# A nanobody against a Cellulomonas DUF3892 domain

The target, a DUF3892 domain-containing protein from Cellulomonas: MSIRITHIRLSDGIRDHEHITDVRWTSREDHGEGVSSSAAVVKWIDKEGGRAFVGSNGTEQRVTTVHPAFGTAHLRTCADGSWTDNLLALDEF

The starting nanobody: QVQLVESGGGLVQPGGSLRLSCAASGSWFSLLEIGWYRQAPGEQRESVASMNDRGYIFYADSVKGRFTISRDNAKNTVALQMNSLKPEDTAVYYCHALRDRVFMDISYWGQGTQVTVSS

Modelled complex:
Amino acid sequence: MSIRITHIRLSDGIRDHEHITDVRWTSREDHGEGVSSSAAVVKWIDKEGGRAFVGSNGTEQRVTTVHPAFGTAHLRTCADGSWTDNLLALDEF
Amino acid sequence: QVQLVESGGGLVQPGGSLRLSCAASGSWFSLLEIGWYRQAPGEQRESVASMNDRGYIFYADSVKGRFTISRDNAKNTVALQMNSLKPEDTAVYYCHALRDRVFMDISYWGQGTQVTVSS
Repeated sequence: MSIRITHIRLSDGIRDHEHITDVRWTSREDHGEGVSSSAAVVKWIDKEGGRAFVGSNGTEQRVTTVHPAFGTAHLRTCADGSWTDNLLALDEF
Repeated sequence: QVQLVESGGGLVQPGGSLRLSCAASGSWFSLLEIGWYRQAPGEQRESVASMNDRGYIFYADSVKGRFTISRDNAKNTVALQMNSLKPEDTAVYYCHALRDRVFMDISYWGQGTQVTVSS
């Protein structure tokens, strides 16, 4: 299963990756959809090999998990081996 | 891929009956929690009735004793028998399927069928 993340929810209105509490997503294989915590998506990617993306039609960037030594595990987009901020550009819900 | 198609909506007088049907496509239908939600104009979508994969059934208090959910795994269908209909039952009725996953639940929605109860 793979998903496209379309919206983010932020704690305290702070727009950074560690404050993304939940994401709204759609399945890329069918018409399924969901809202999941960032922690659930991190575990889904790490434990089940889930694939998540932001964007569409040749501008998709892969979402990866980040496990800092201090702080909360979170999601970021990545392109060509470098972090990108495409999750933070998404609309809030 | 899961697709949900509702049928059986329409116009009925108070005290009348309707039977809604939801046809589901997909090889894992028997693993779904399946049910019905409804939404009246200007209101939030609310759960009406559901049945999980173990056969446990939920009904909203407003429909208990009047509505009956049933499931046919051989036909991949779920039905809602609606008896003793009241004007407050007027809404668009949606078939909903939930596939539980360890980390991420997936929802599927039908397009809805209109039920109108008026004299």

The site spans the target's helical residues A40, V41, K43, W44, K47 and E48, strand residues W25, E33, G34 and S36, and loop residues M1 and E29 to G32. The nanobody meets it mainly through CDR3. Numbering is sequential along each chain, not an antibody scheme.

Every structure and effect on binding here is a model's informed guess, not a measurement. Each round edits the template, the best nanobody so far.

## CDR3 between helix and strands

The binder's R101 touches the target's M1 and forms a salt bridge with E48, while M104 rests on target I3, W25, S36, V41 and W44. What do R101W and M104Y do? Predicted affinity falls. The model cannot place the variant reliably, perhaps because the rings crowd the site.

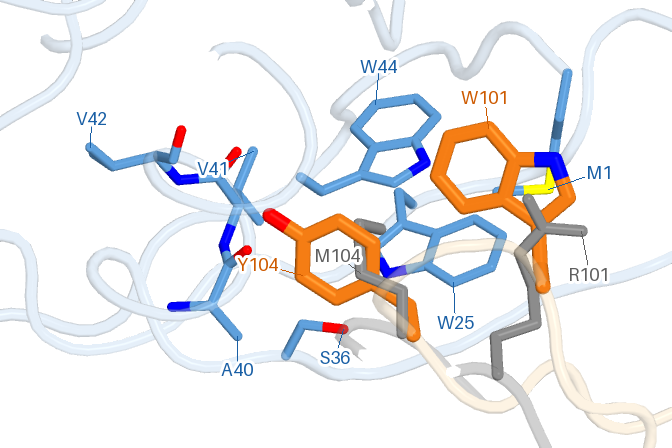
R101W and M104Y laid onto the template's pose near target M1, W25 and W44, with old side chains gray, new ones orange and target residues blue. Throughout, dashed lines are the polar contacts of just the one model drawn; the discussion ignores those that don't recur across predictions.

The binder's D105 only grazes target W25, E33 and G34. How does D105K fare with M104W, on that same hydrophobic patch? The pair is disfavored by the calculation. No convincing pose emerges; tryptophan may be too bulky to replace flexible methionine.

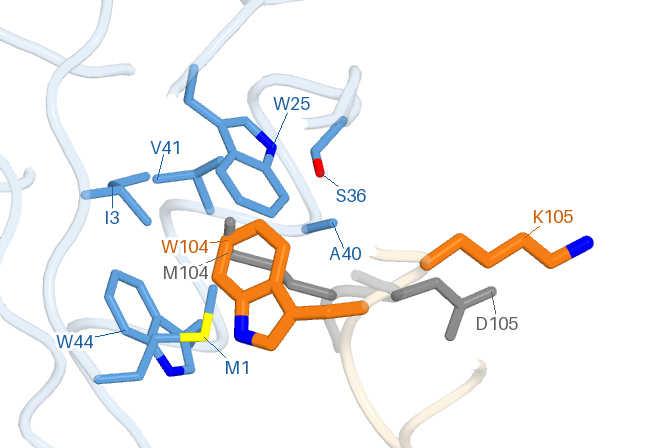
M104W and D105K, with target W25, V41 and W44.

What about V102L, where valine just brushes target E48, together with D105P at the other light contact? Predicted binding is reduced. The placement is uncertain, and proline may restrict the loop's shape.

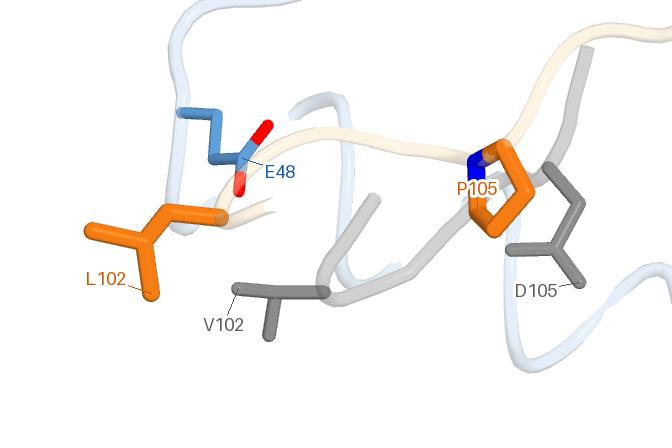
V102L and D105P laid onto the template's pose, with target E48.

## The E48 and E33 sides of the site

The binder's S107 makes a backbone-to-backbone hydrogen bond with target E33. What happens with S107Y and R101K, at the E48 salt bridge? The variant comes out behind in the prediction, with no dependable pose. Lysine keeps the charge, so its shorter reach or tyrosine's bulk may be responsible.

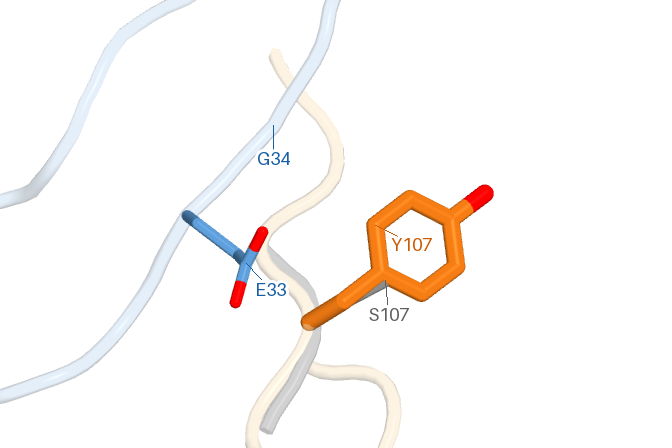
S107Y, with target E33 and G34.

How do R101Y and M104W fare, replacing the E48 partner and the methionine on target W25 and W44? Predicted affinity drops. The binding mode is again unresolved, consistent with limited room at 104, though neither edit is tested alone.

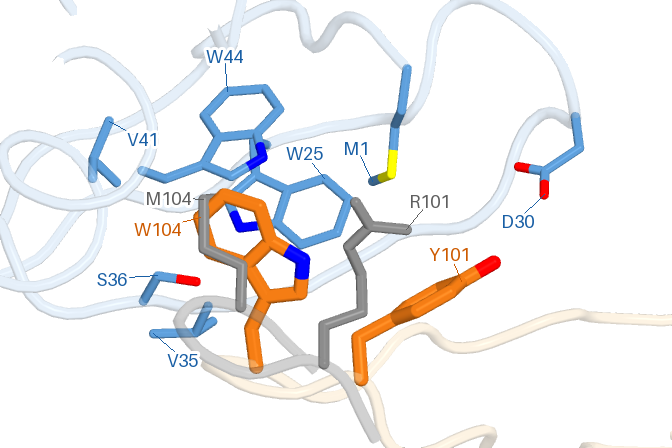
R101Y and M104W, with target M1, W25, V41 and W44.

The binder's Y108 lies along target D30, H31 and G32 and hydrogen-bonds to D30. What follows from Y108F with R101P, at the salt bridge? The calculation disfavors them and settles on no clear pose. Both edits remove polar groups, and proline also constrains the backbone.

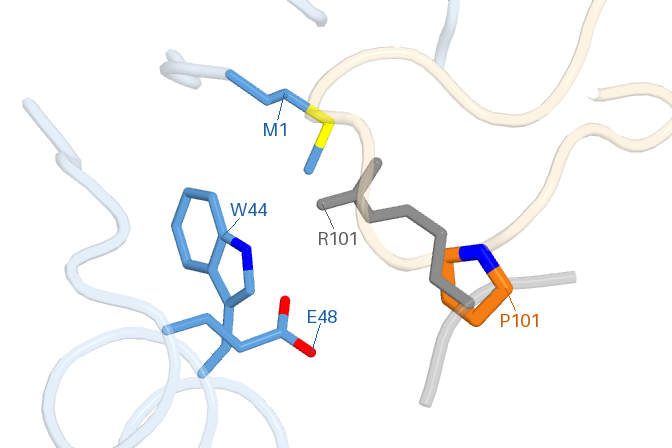
R101P laid onto the template's pose, with target M1, W44 and E48.

## The helix face

The binder's F103 lies against target K43, W44, K47 and E48. What do F103Y and S107N, beside target E33, bring? Predicted binding is improved, and both edits enter the template. Y103 keeps the helix contacts. N107 retains the backbone pairing, adds a hydrogen bond to E33's backbone and packs against that residue, although R101 loses its salt bridge. The closer fit at E33 may help, but the edits share the credit.

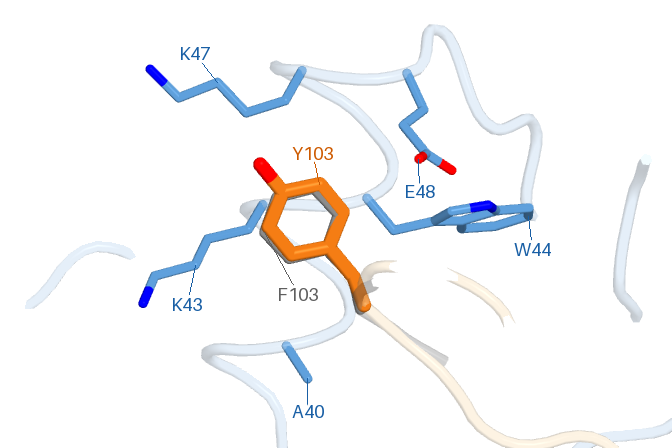
F103Y, with target K43, W44, K47 and E48.

The binder's V102 now rests against target E48, beside Y103 on the helix. Where do V102I and Y103H lead? Predicted affinity falls sharply. No reliable pose remains; a smaller, more polar ring may cover W44 and the lysine stems poorly.

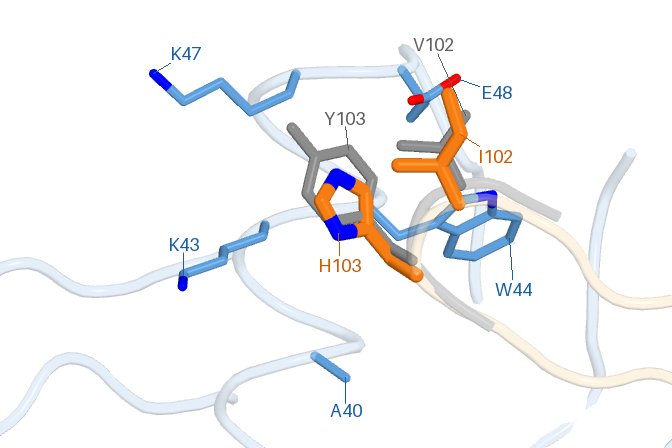
V102I and Y103H, with target K43, W44, K47 and E48.

How does the helix contact Y103 respond to Y103R, paired with N107H at the E33 hydrogen bonds? The variant comes out far behind in the prediction and cannot be placed with confidence. Arginine could pair with target E48, but may be repelled by K43 and K47.

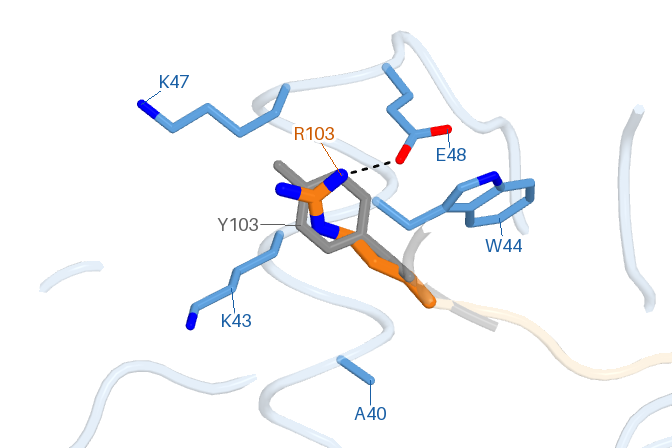
Y103R, with target K43, W44, K47 and E48.

## The W25 patch and its neighbors

The binder's D53, in CDR2, has no lasting target contact, while M104 touches target I3, W25, V41 and W44. What comes of D53T and M104L? Predicted affinity rises, and both are carried forward. L104 keeps W25, V41 and W44, and T53 makes no lasting contact either. Leucine may fit with less flexibility to lose, though an indirect effect of T53 is possible.

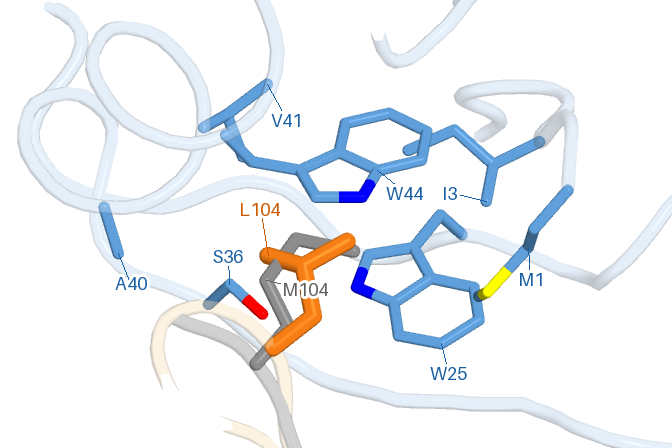
M104L, with target I3, W25, V41 and W44.

Near L104, the binder's I106 sits on target M1, W25 and G32. What happens with L104V and I106K? They are strongly disfavored by the calculation. The nanobody adopts another pose, in which neither residue holds onto the target. Shortening one hydrophobic side chain and charging the other probably undoes their shared grip on W25.

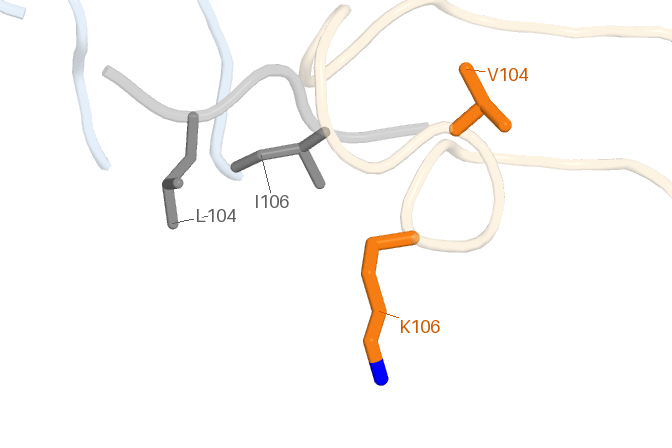
L104V and I106K, with the template laid onto the variant's pose and no target residue near enough to draw.

What about Y103W and Y108L, changing the tyrosines on the target's helix and D30 loop? Predicted binding is greatly reduced, and the pose is uncertain. Tryptophan may be oversized, while leucine offers neither a ring nor a hydrogen bond to D30.

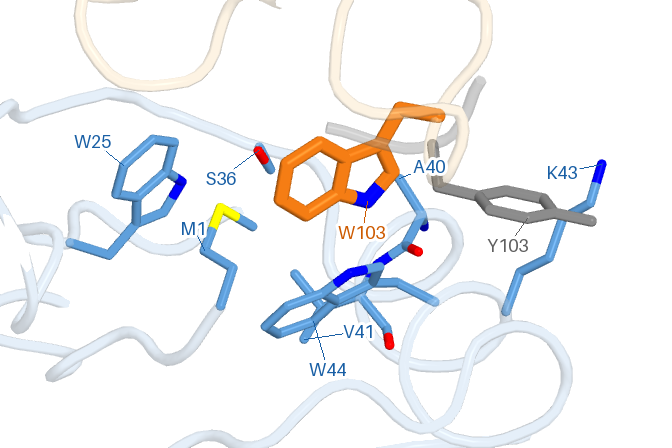
Y103W, with target W25, K43 and W44.

## From the D30 loop to the helix

In this template, R101 again forms a salt bridge with target E48, and N107 hydrogen-bonds to E33. How do R101H and N107S fare? Predicted binding is essentially unchanged, so the template stays. H101 touches target M1, the binder's V102 gains contact with E48, and S107 keeps the backbone pairing and packing at E33. The salt bridge and extra hydrogen bond both seem dispensable.

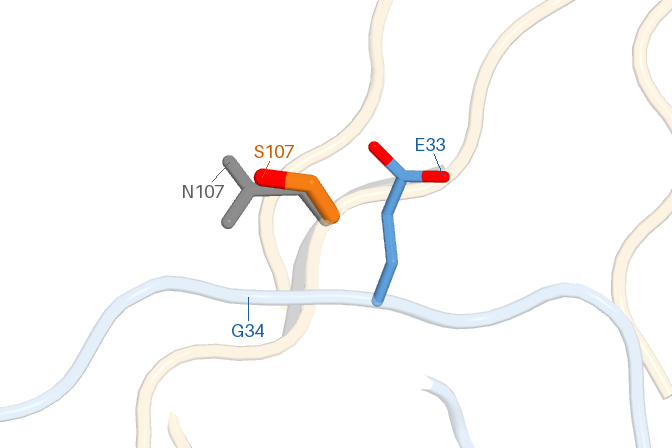
N107S, with target E33 and G34.

And if R101H, at the salt bridge, comes with Y108N, where tyrosine lines target D30 to G32? Predicted affinity drops steeply, with no trustworthy pose. Since H101 is tolerated in the previous round, the lost ring at 108 is the likelier cause.

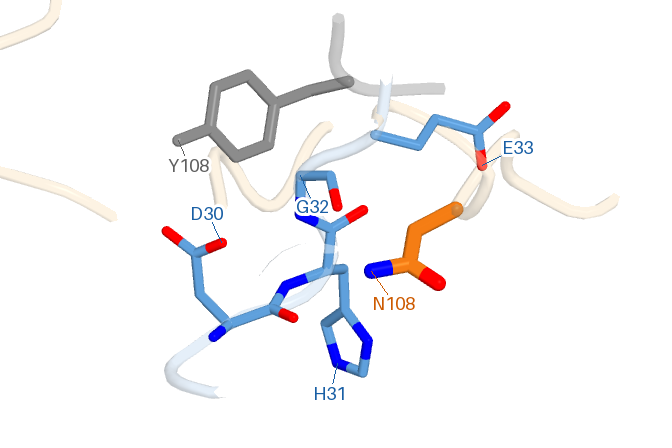
Y108N laid onto the template's pose, with target D30, H31, G32 and E33.

What do Y103F on the helix and L104I, at the contact with target W25, V41 and W44, change? The variant comes out about level in the prediction and is not kept. F103 touches the same residues, while I104 trades V41 for M1. Tyrosine's hydroxyl and the exact branching at 104 appear to matter little.

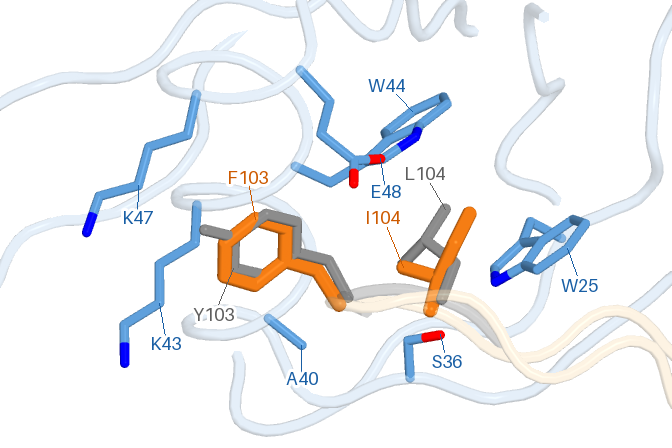
Y103F and L104I, with target W25, K43, W44, K47 and E48.

How do R101W and L104F fare in place of the E48 salt bridge and the leucine on target W25? Predicted binding is reduced. W101 touches target M1 and W44, and F104 adds M1 and S36 to leucine's contacts. The binder's Y103 gains a hydrogen bond to E48 but leaves K47, suggesting that the added bulk shifts the loop.

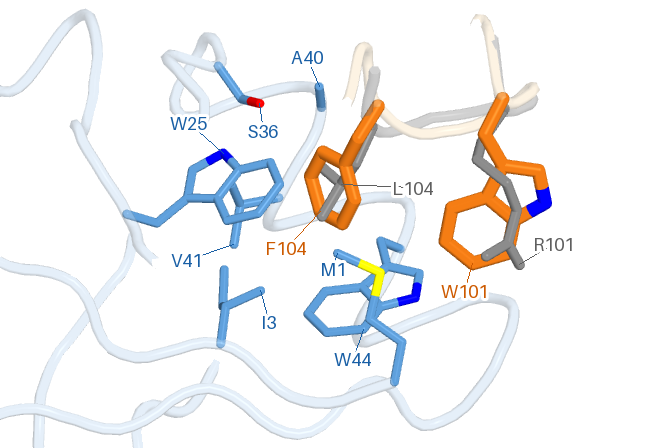
R101W and L104F, with target M1, W25, S36, V41 and W44.

## The start of CDR3

The binder's R99 and D100 have no persistent target contacts. What do R99L and D100S do? The pair is favored by the calculation and joins the template. Neither new residue makes a steady contact, so the interface does not explain the gain.

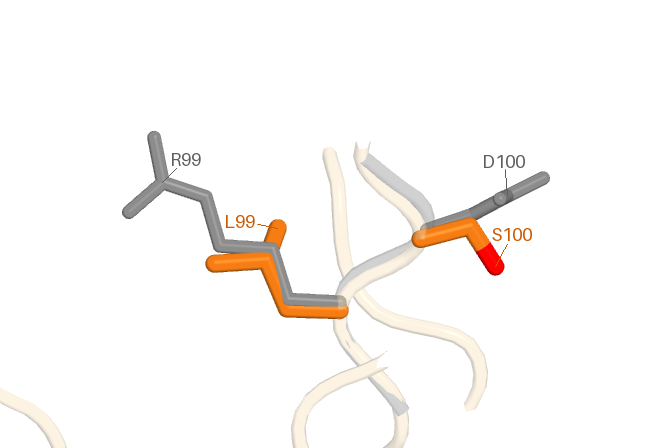
R99L and D100S, with no target residue near enough to draw.

## What this target wants

The best design carries D53T, R99L, D100S, F103Y, M104L and S107N, and comes out far ahead of the start in the prediction, with a confidently modelled interface.

Its sequence: QVQLVESGGGLVQPGGSLRLSCAASGSWFSLLEIGWYRQAPGEQRESVASMNTRGYIFYADSVKGRFTISRDNAKNTVALQMNSLKPEDTAVYYCHALLSRVYLDINYWGQGTQVTVSS

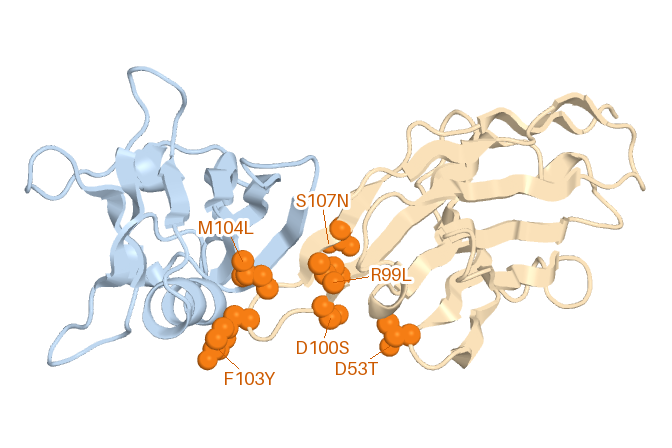
The final complex, with the target pale blue, the binder pale orange and side chains that differ from the start as orange spheres.

The predictions favor tyrosine or phenylalanine at binder position 103, against the target's K43, W44, K47 and E48. At 104 they favor a medium-sized aliphatic side chain, leucine or isoleucine, on target W25 and W44, with hydrophobic I106 nearby. Asparagine or serine suits 107, whose backbone pairs with target E33. Y108 is best kept along the target's D30 loop, while the unedited framework residues Q1 and W109 touch target D30 and E33. The R101 salt bridge appears optional.

Because edits come in pairs, the cautions are tentative. The predictions argue against aromatic rings at 104 or 107, valine at 104 with lysine at 106, histidine, arginine or tryptophan at 103, proline at 101 or 105, and replacing Y108.